# Side-chain swaps in a nanobody against UPF0102 protein A3D55_02590

The target is UPF0102 protein A3D55_02590 from Candidatus Jorgensenbacteria.

Target sequence: MVEKDSDANRKQSLGKDGEDYACDILERKGYKIIERNFRLQVGEIDIIAKELNGTVVFVEVKTVGKFSFGGLKPEDNMSVAKMKKFRRIASLYANARKEMINENRGYRLDLIALSKVGNDFIARHYENVG

Starting nanobody, numbered sequentially along the chain: QVQLVESGGGLAQAGGSLRLSCAASGRTSSITLMAWFRQPPGKEREFVAAGDLETGRTYYADSVKGRFTISRDNAKNTVYLQMNSLKPEDTAVYYCAALAKVVGLYGFLPSYWGQGTQVTVSS

Predicted starting complex, target first:
Amino acid sequence: MVEKDSDANRKQSLGKDGEDYACDILERKGYKIIERNFRLQVGEIDIIAKELNGTVVFVEVKTVGKFSFGGLKPEDNMSVAKMKKFRRIASLYANARKEMINENRGYRLDLIALSKVGNDFIARHYENVG
Amino acid sequence: QVQLVESGGGLAQAGGSLRLSCAASGRTSSITLMAWFRQPPGKEREFVAAGDLETGRTYYADSVKGRFTISRDNAKNTVYLQMNSLKPEDTAVYYCAALAKVVGLYGFLPSYWGQGTQVTVSS
Repeated sequence: MVEKDSDANRKQSLGKDGEDYACDILERKGYKIIERNFRLQVGEIDIIAKELNGTVVFVEVKTVGKFSFGGLKPEDNMSVAKMKKFRRIASLYANARKEMINENRGYRLDLIALSKVGNDFIARHYENVG
Repeated sequence: QVQLVESGGGLAQAGGSLRLSCAASGRTSSITLMAWFRQPPGKEREFVAAGDLETGRTYYADSVKGRFTISRDNAKNTVYLQMNSLKPEDTAVYYCAALAKVVGLYGFLPSYWGQGTQVTVSS
């Protein structure tokens, strides 16, 4: 049995599946992934991407509960504190990497909410949450 | 405004097949996902399958994976659920559902549901 390969693939799949899935969703929608897991002491950004039109998009990826057709439940939304940190680190990134930011397009903050279905995810992409 | 009309339900024998259709009409250009749910007798409605119209990905509940296939026609206004190898446990009212694009967190998510179609699988 290929337990070594199977265990490594299983752990990687379980630990990364949500973020990898979000990247796949963004790429299928025409985004280019610039960077993942950007971190500073003040916070982190899960995905940094760029739309074809030049807008830089900072993306928070969140796993939510069972898939439903309702909106995000209050417990699944970004808290005020989390949103404040998200805006702060996005601003810091934009200032540090001004060459990445189109002056006319600027940047945007998005949320991708993932609902697990079996071994897969259904994504809801919430644009311009900040 | 979007309207969804299901068809294709009925009686089938165990091991048999049925194909459900869901025709969407109205302002369908905003729809990003079409899904099938089912409600077995005396139970809560449960997810069956979904197709993401923006990415082309498909999703299945574990209980139907390998037996059911979601697809759509070239017009993008009708989705199908091909149900093969039917079991008595598949007996339920099947609902088509659609989700529209979401911008920001302040609005209600527009979601649309059909009236449902009965599927009965006998042994």

Every structure here is computed, and every effect on binding comes from a calculated interface score rather than an experiment.

## Trial 1: L99M

We begin in CDR3 with L99M, which scores level with the parent sequence. Leucine and methionine both rest against the target's Phe69 and Arg124, so one hydrophobic chain seems to stand in for the other. We keep leucine.

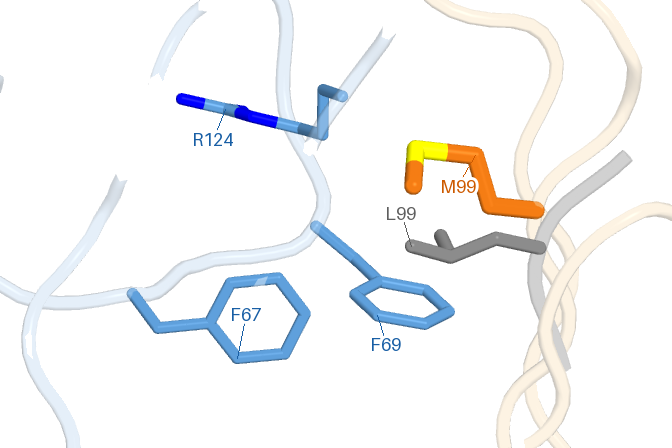
L99M near the target's Phe67, Phe69 and Arg124, with the old side chain gray, the new one orange and target residues blue. Here and below, any dashes link polar atoms that lie close in one sampled model; the description keeps to bonds found in a majority of the models.

## Trial 2: R57N and G104Q

Together, R57N and G104Q are predicted to diminish binding sharply. In CDR2, Arg57 hydrogen-bonds to the target's Tyr21 and forms salt bridges with Asp24 and Asp120. In CDR3, Gly104 makes a backbone hydrogen bond with target Glu127. The variant has no reliable pose, so we cannot tell which change matters. We drop both.

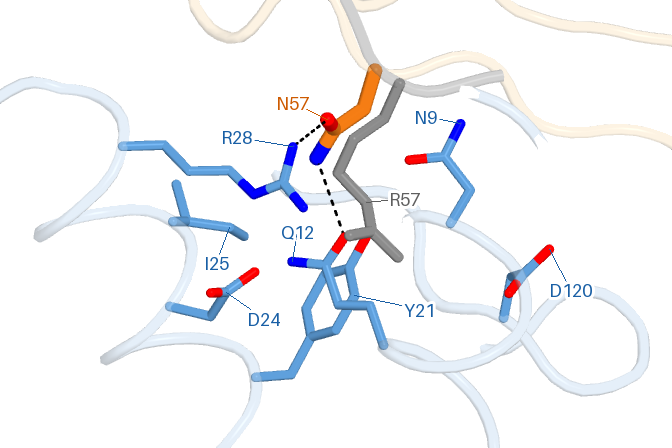
R57N near the target's Tyr21, Asp24, Arg28 and Asp120.

## Trial 3: Y59N and A98P

With Y59N and A98P, the modelled interaction gets much weaker. CDR2's Tyr59 hydrogen-bonds to target Tyr21 and lies against Asp120, Phe121 and Ile122, while CDR3's Ala98 only grazes target Phe69. No dependable pose emerges. Asparagine may cover too little surface, or proline may distort the loop. Neither stays.

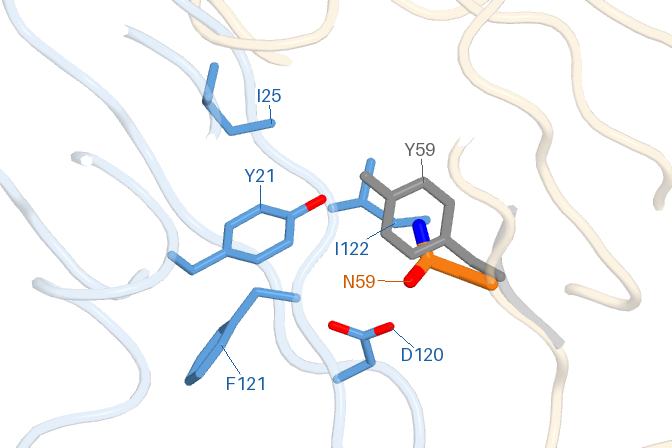
Y59N laid onto the earlier pose, near the target's Tyr21, Asp120, Phe121 and Ile122.

## Trial 4: A98W and L109I

The CDR3 pair A98W and L109I scores below the parent sequence, and we discard it. Tryptophan adds bulk where alanine hardly meets the target. Isoleucine moves the branch point of Leu109, which sits against target Gly71 and Arg124. Either could spoil the fit, but the pose is too uncertain to say.

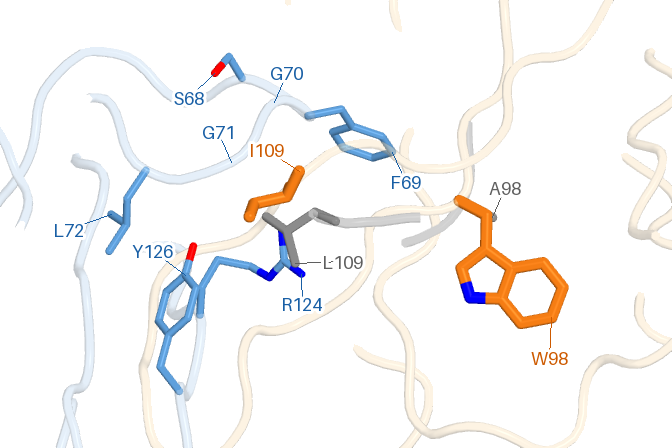
L109I and A98W laid onto the earlier pose, near the target's Phe69, Gly71 and Arg124.

## Trial 5: A35I

On its own, A35I is inferior by the score. Ala35, in CDR1, is one of several binder residues surrounding the target's Phe69. The variant's pose is unresolved, but isoleucine plausibly takes up room that the ring needs. Alanine stays.

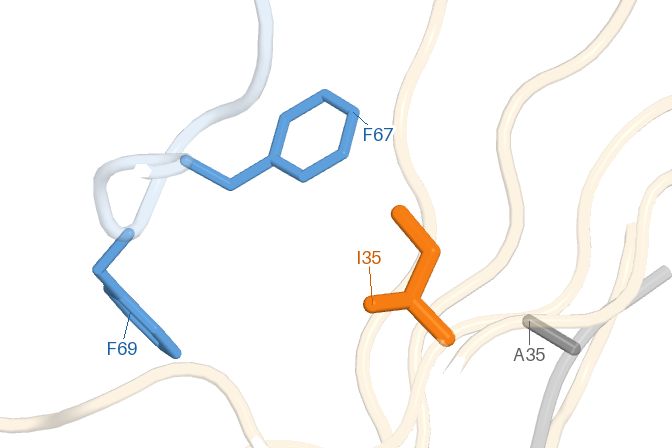
A35I beside the target's Phe67 and Phe69.

## Trial 6: T55D and S111P

T55D with S111P leaves predicted binding about unchanged. CDR2's Thr55 touches target Ile25 and Arg28, whereas aspartate finds no lasting partner. Proline in CDR3 keeps serine's contact with target Phe69. The pose shifts, trading a salt bridge between binder Glu54 and target Lys29 for one between binder Asp52 and target Arg124. Gains and losses may cancel, and the parent sequence stands.

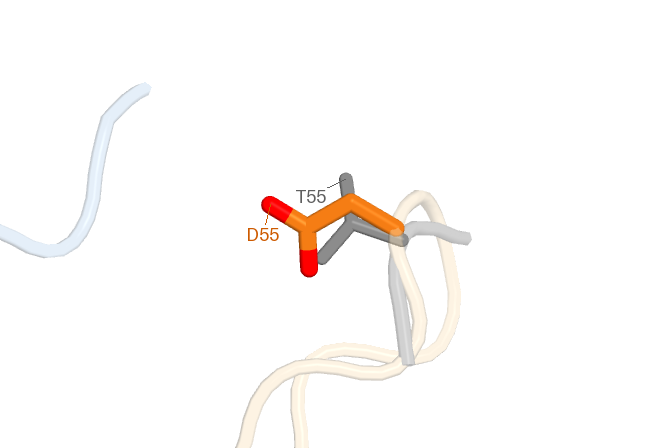
T55D, with the old binder laid onto the new pose and no target residue close enough to draw.

## Trial 7: T55N and L109V

Combine T55N with L109V, and the modelled interaction gets weaker. Asparagine lacks the methyl group of Thr55, next to target Ile25, and valine shortens the reach toward target Gly71 and Arg124. Lost packing is a possible cause, though there is no trustworthy pose to check. We keep neither.

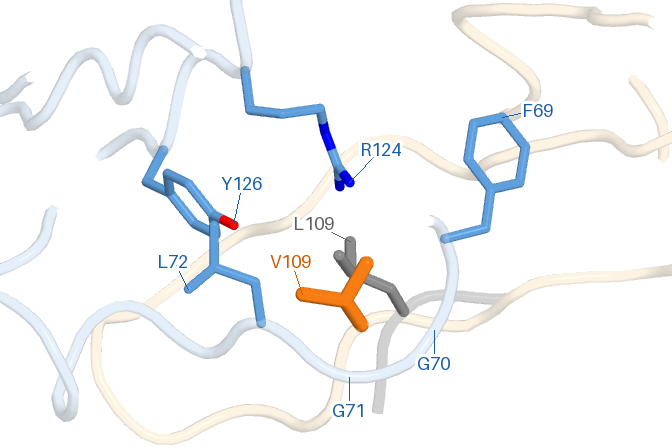
L109V near the target's Gly71, Arg124 and Tyr126.

## Trial 8: D52E and A97L

D52E and A97L score far below the parent sequence and are set aside. CDR2's Asp52 has no stable target contact, while CDR3's Ala97 borders target Phe69. Leucine may crowd that ring, but with two swaps and no credible pose, this is only an inference.

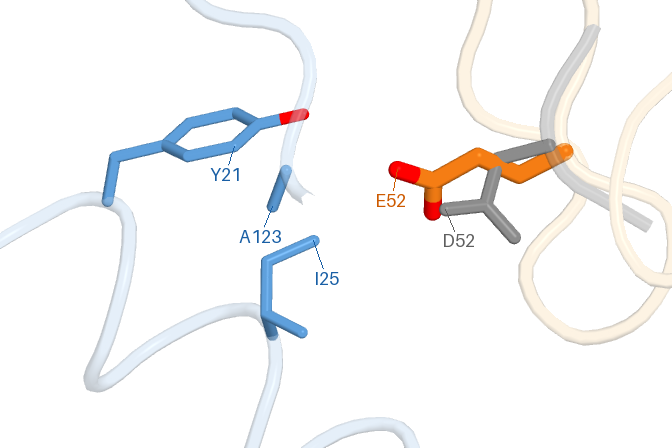
D52E laid onto the earlier pose, near the target's Tyr21, Ile25 and Ala123.

## Trial 9: T58K and L99E

T58K with L99E is predicted to boost binding. In CDR2, Thr58 only brushes target Asp120, and lysine makes no consistent contact. Glu99 keeps leucine's contact with target Phe69, adds a salt bridge to Arg124, and hydrogen-bonds to the backbone of Gly70 and Gly71.

Why might that help? Glutamate offers a hydrocarbon stem to the ring and a charged tip to the arginine. Still, the pose shifts too, bringing binder Leu33 onto target Phe67 and Ile122, so the credit belongs to the pair. This becomes the parent sequence.

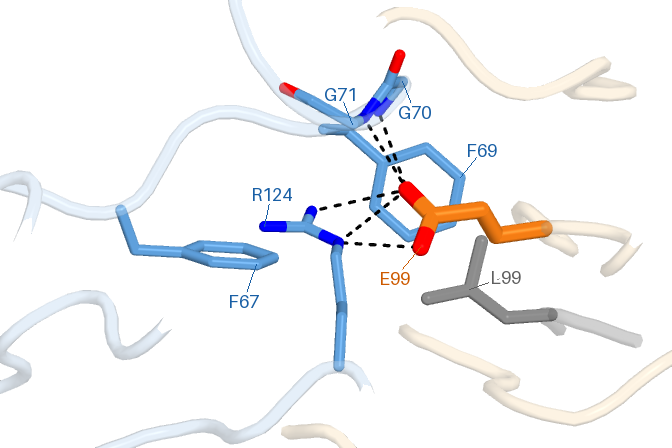
L99E near the target's Phe69, Gly70, Gly71 and Arg124.

## Trial 10: A98Y and E99D

The pair A98Y and E99D is inferior by the score. Tyr98, like alanine, scarcely touches target Phe69. Asp99 keeps the salt bridge to target Arg124 but loses the hydrogen bonds to Gly70 and Gly71. Being one carbon shorter may matter, although the tyrosine could also contribute. Both are dropped.

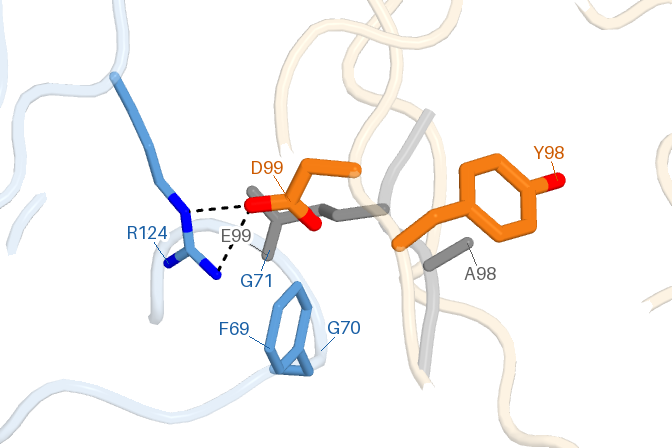
E99D and A98Y near the target's Phe69, Gly70, Gly71 and Arg124.

## Trial 11: G107Y and S111T

G107Y and S111T, both in CDR3, score about the same as the parent sequence. Tyr107 keeps glycine's backbone hydrogen bond with target Leu72 and adds packing against Leu72, Asn77 and Leu111, but loses the bond to target Tyr126. Binder Thr111 still meets target Phe69. The extra contact brings no net predicted gain, so neither is adopted.

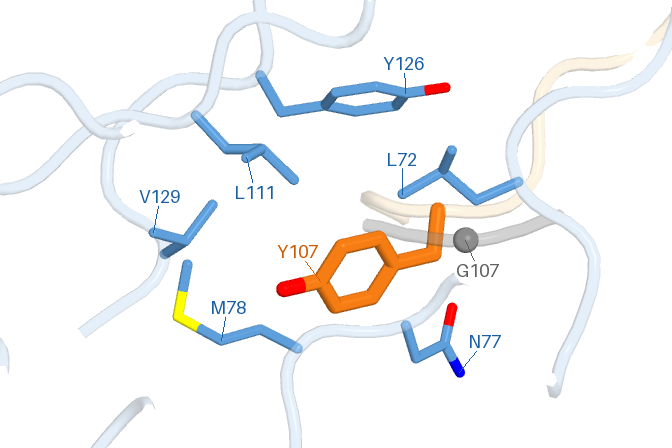
G107Y among the target's Leu72, Asn77, Leu111 and Tyr126.

## Trial 12: Y59W and L105W

Y59W plus L105W is predicted to diminish binding. Trp59 retains tyrosine's packing but exchanges the hydrogen bond to target Tyr21 for one to the Phe121 backbone. CDR3's position 105 remains marginal, grazing target Asp76 instead of Tyr126. Binder Glu99 also loses its bonds to the target backbone. Those polar losses may explain the result, and we keep the parent sequence.

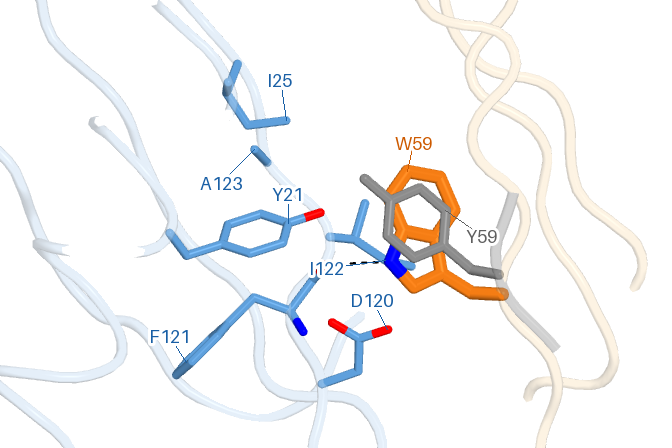
Y59W near the target's Tyr21, Asp120, Phe121 and Ile122.

## Trial 13: R57L

With R57L alone, the modelled interaction gets stronger. Leucine gives up arginine's hydrogen bond to target Tyr21 and its salt bridges to Asp24 and Asp120, keeping only the packing against Arg28. But notice that Arg57 puts a positive charge beside that target arginine. Removing the repulsion, and the cost of stripping water from a charge, may outweigh the lost bonds. Leu57 joins the parent sequence.

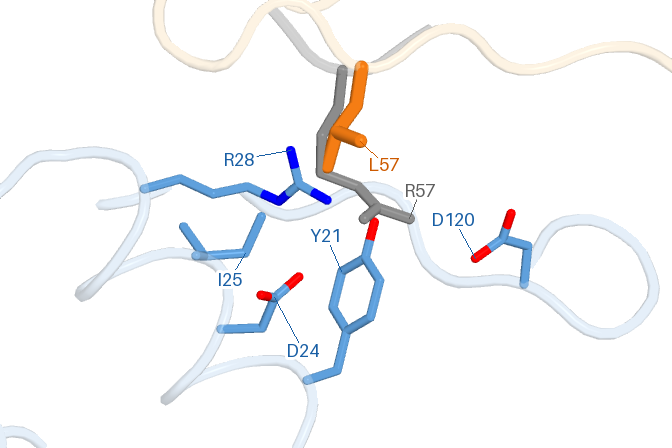
R57L near the target's Tyr21, Asp24, Arg28 and Asp120.

## Trial 14: Y106L and S111I

Back in CDR3, Y106L and S111I score below the parent sequence. Leu106 adds target Asn77 to tyrosine's contact with Val129, and Ile111 touches target Gly70 as well as Phe69. However, backbone hydrogen bonds disappear from binder Gly107 to target Tyr126 and from binder Leu109 to target Gly70. The new packing may unsettle the loop. Neither swap is kept.

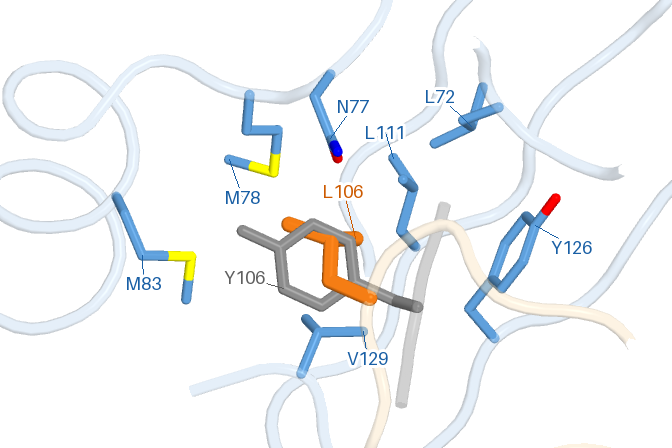
Y106L near the target's Asn77, Tyr126 and Val129.

## Trial 15: F108R and P110S

The CDR3 pair F108R and P110S is superior by the score, and we keep it. Phe108 hardly reaches target Gly70, whereas Arg108 rests on Pro74, despite the like charge of nearby Lys73. Position 110 has no persistent contact before or after.

The pose shifts: binder Gly107 trades its bonds with target Leu72 and Tyr126 for a backbone bond with Glu127, and binder Tyr106 meets target Asn128. Binder Glu99 packs against target Arg124 but loses its bond to Gly70. Replacing proline may free the loop to resettle, though neither swap is tested alone.

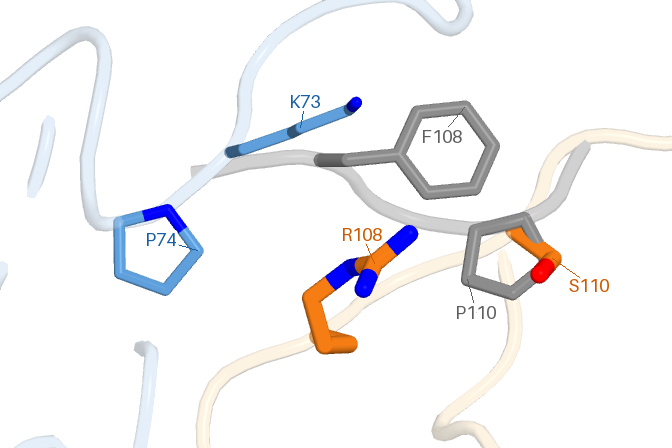
F108R and P110S near the target's Lys73 and Pro74, with the old binder laid onto the new pose.

## What the predictions favor

The best design carries R57L, T58K, L99E, F108R and P110S. It scores far above the start, with a moderately confident predicted interface.

Final sequence: QVQLVESGGGLAQAGGSLRLSCAASGRTSSITLMAWFRQPPGKEREFVAAGDLETGLKYYADSVKGRFTISRDNAKNTVYLQMNSLKPEDTAVYYCAAEAKVVGLYGRLSSYWGQGTQVTVSS

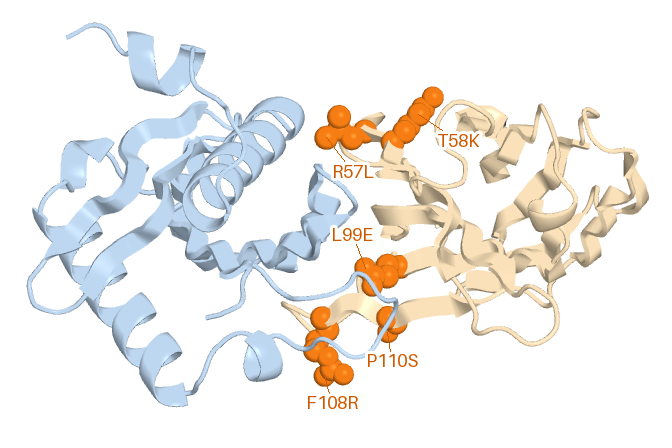
The final complex, with the target pale blue, the binder pale orange and side chains that differ from the start as orange spheres.

The predictions favor a snug seat for target Phe69, built from binder Leu33, Ala35, Phe37, Ala97, Glu99, Ser111 and Trp113. Binder Phe47 extends that hydrophobic surface across target Phe67, Val117 and Ile122.

Around this core, the preferred designs have glutamate at binder position 99 facing target Arg124, leucine at 57 beside target Arg28, and tyrosine at 59 bonding to target Tyr21. In the final model, binder Glu54 and Lys101 also form salt bridges with target Lys29 and Glu127, respectively.

The predictions argue against extra bulk at binder position 35 and a positive charge at 57. More tentatively, because the evidence comes from paired swaps, they discourage enlarging Ala97 or Ala98, shortening Glu99, and replacing Tyr59 or Leu109.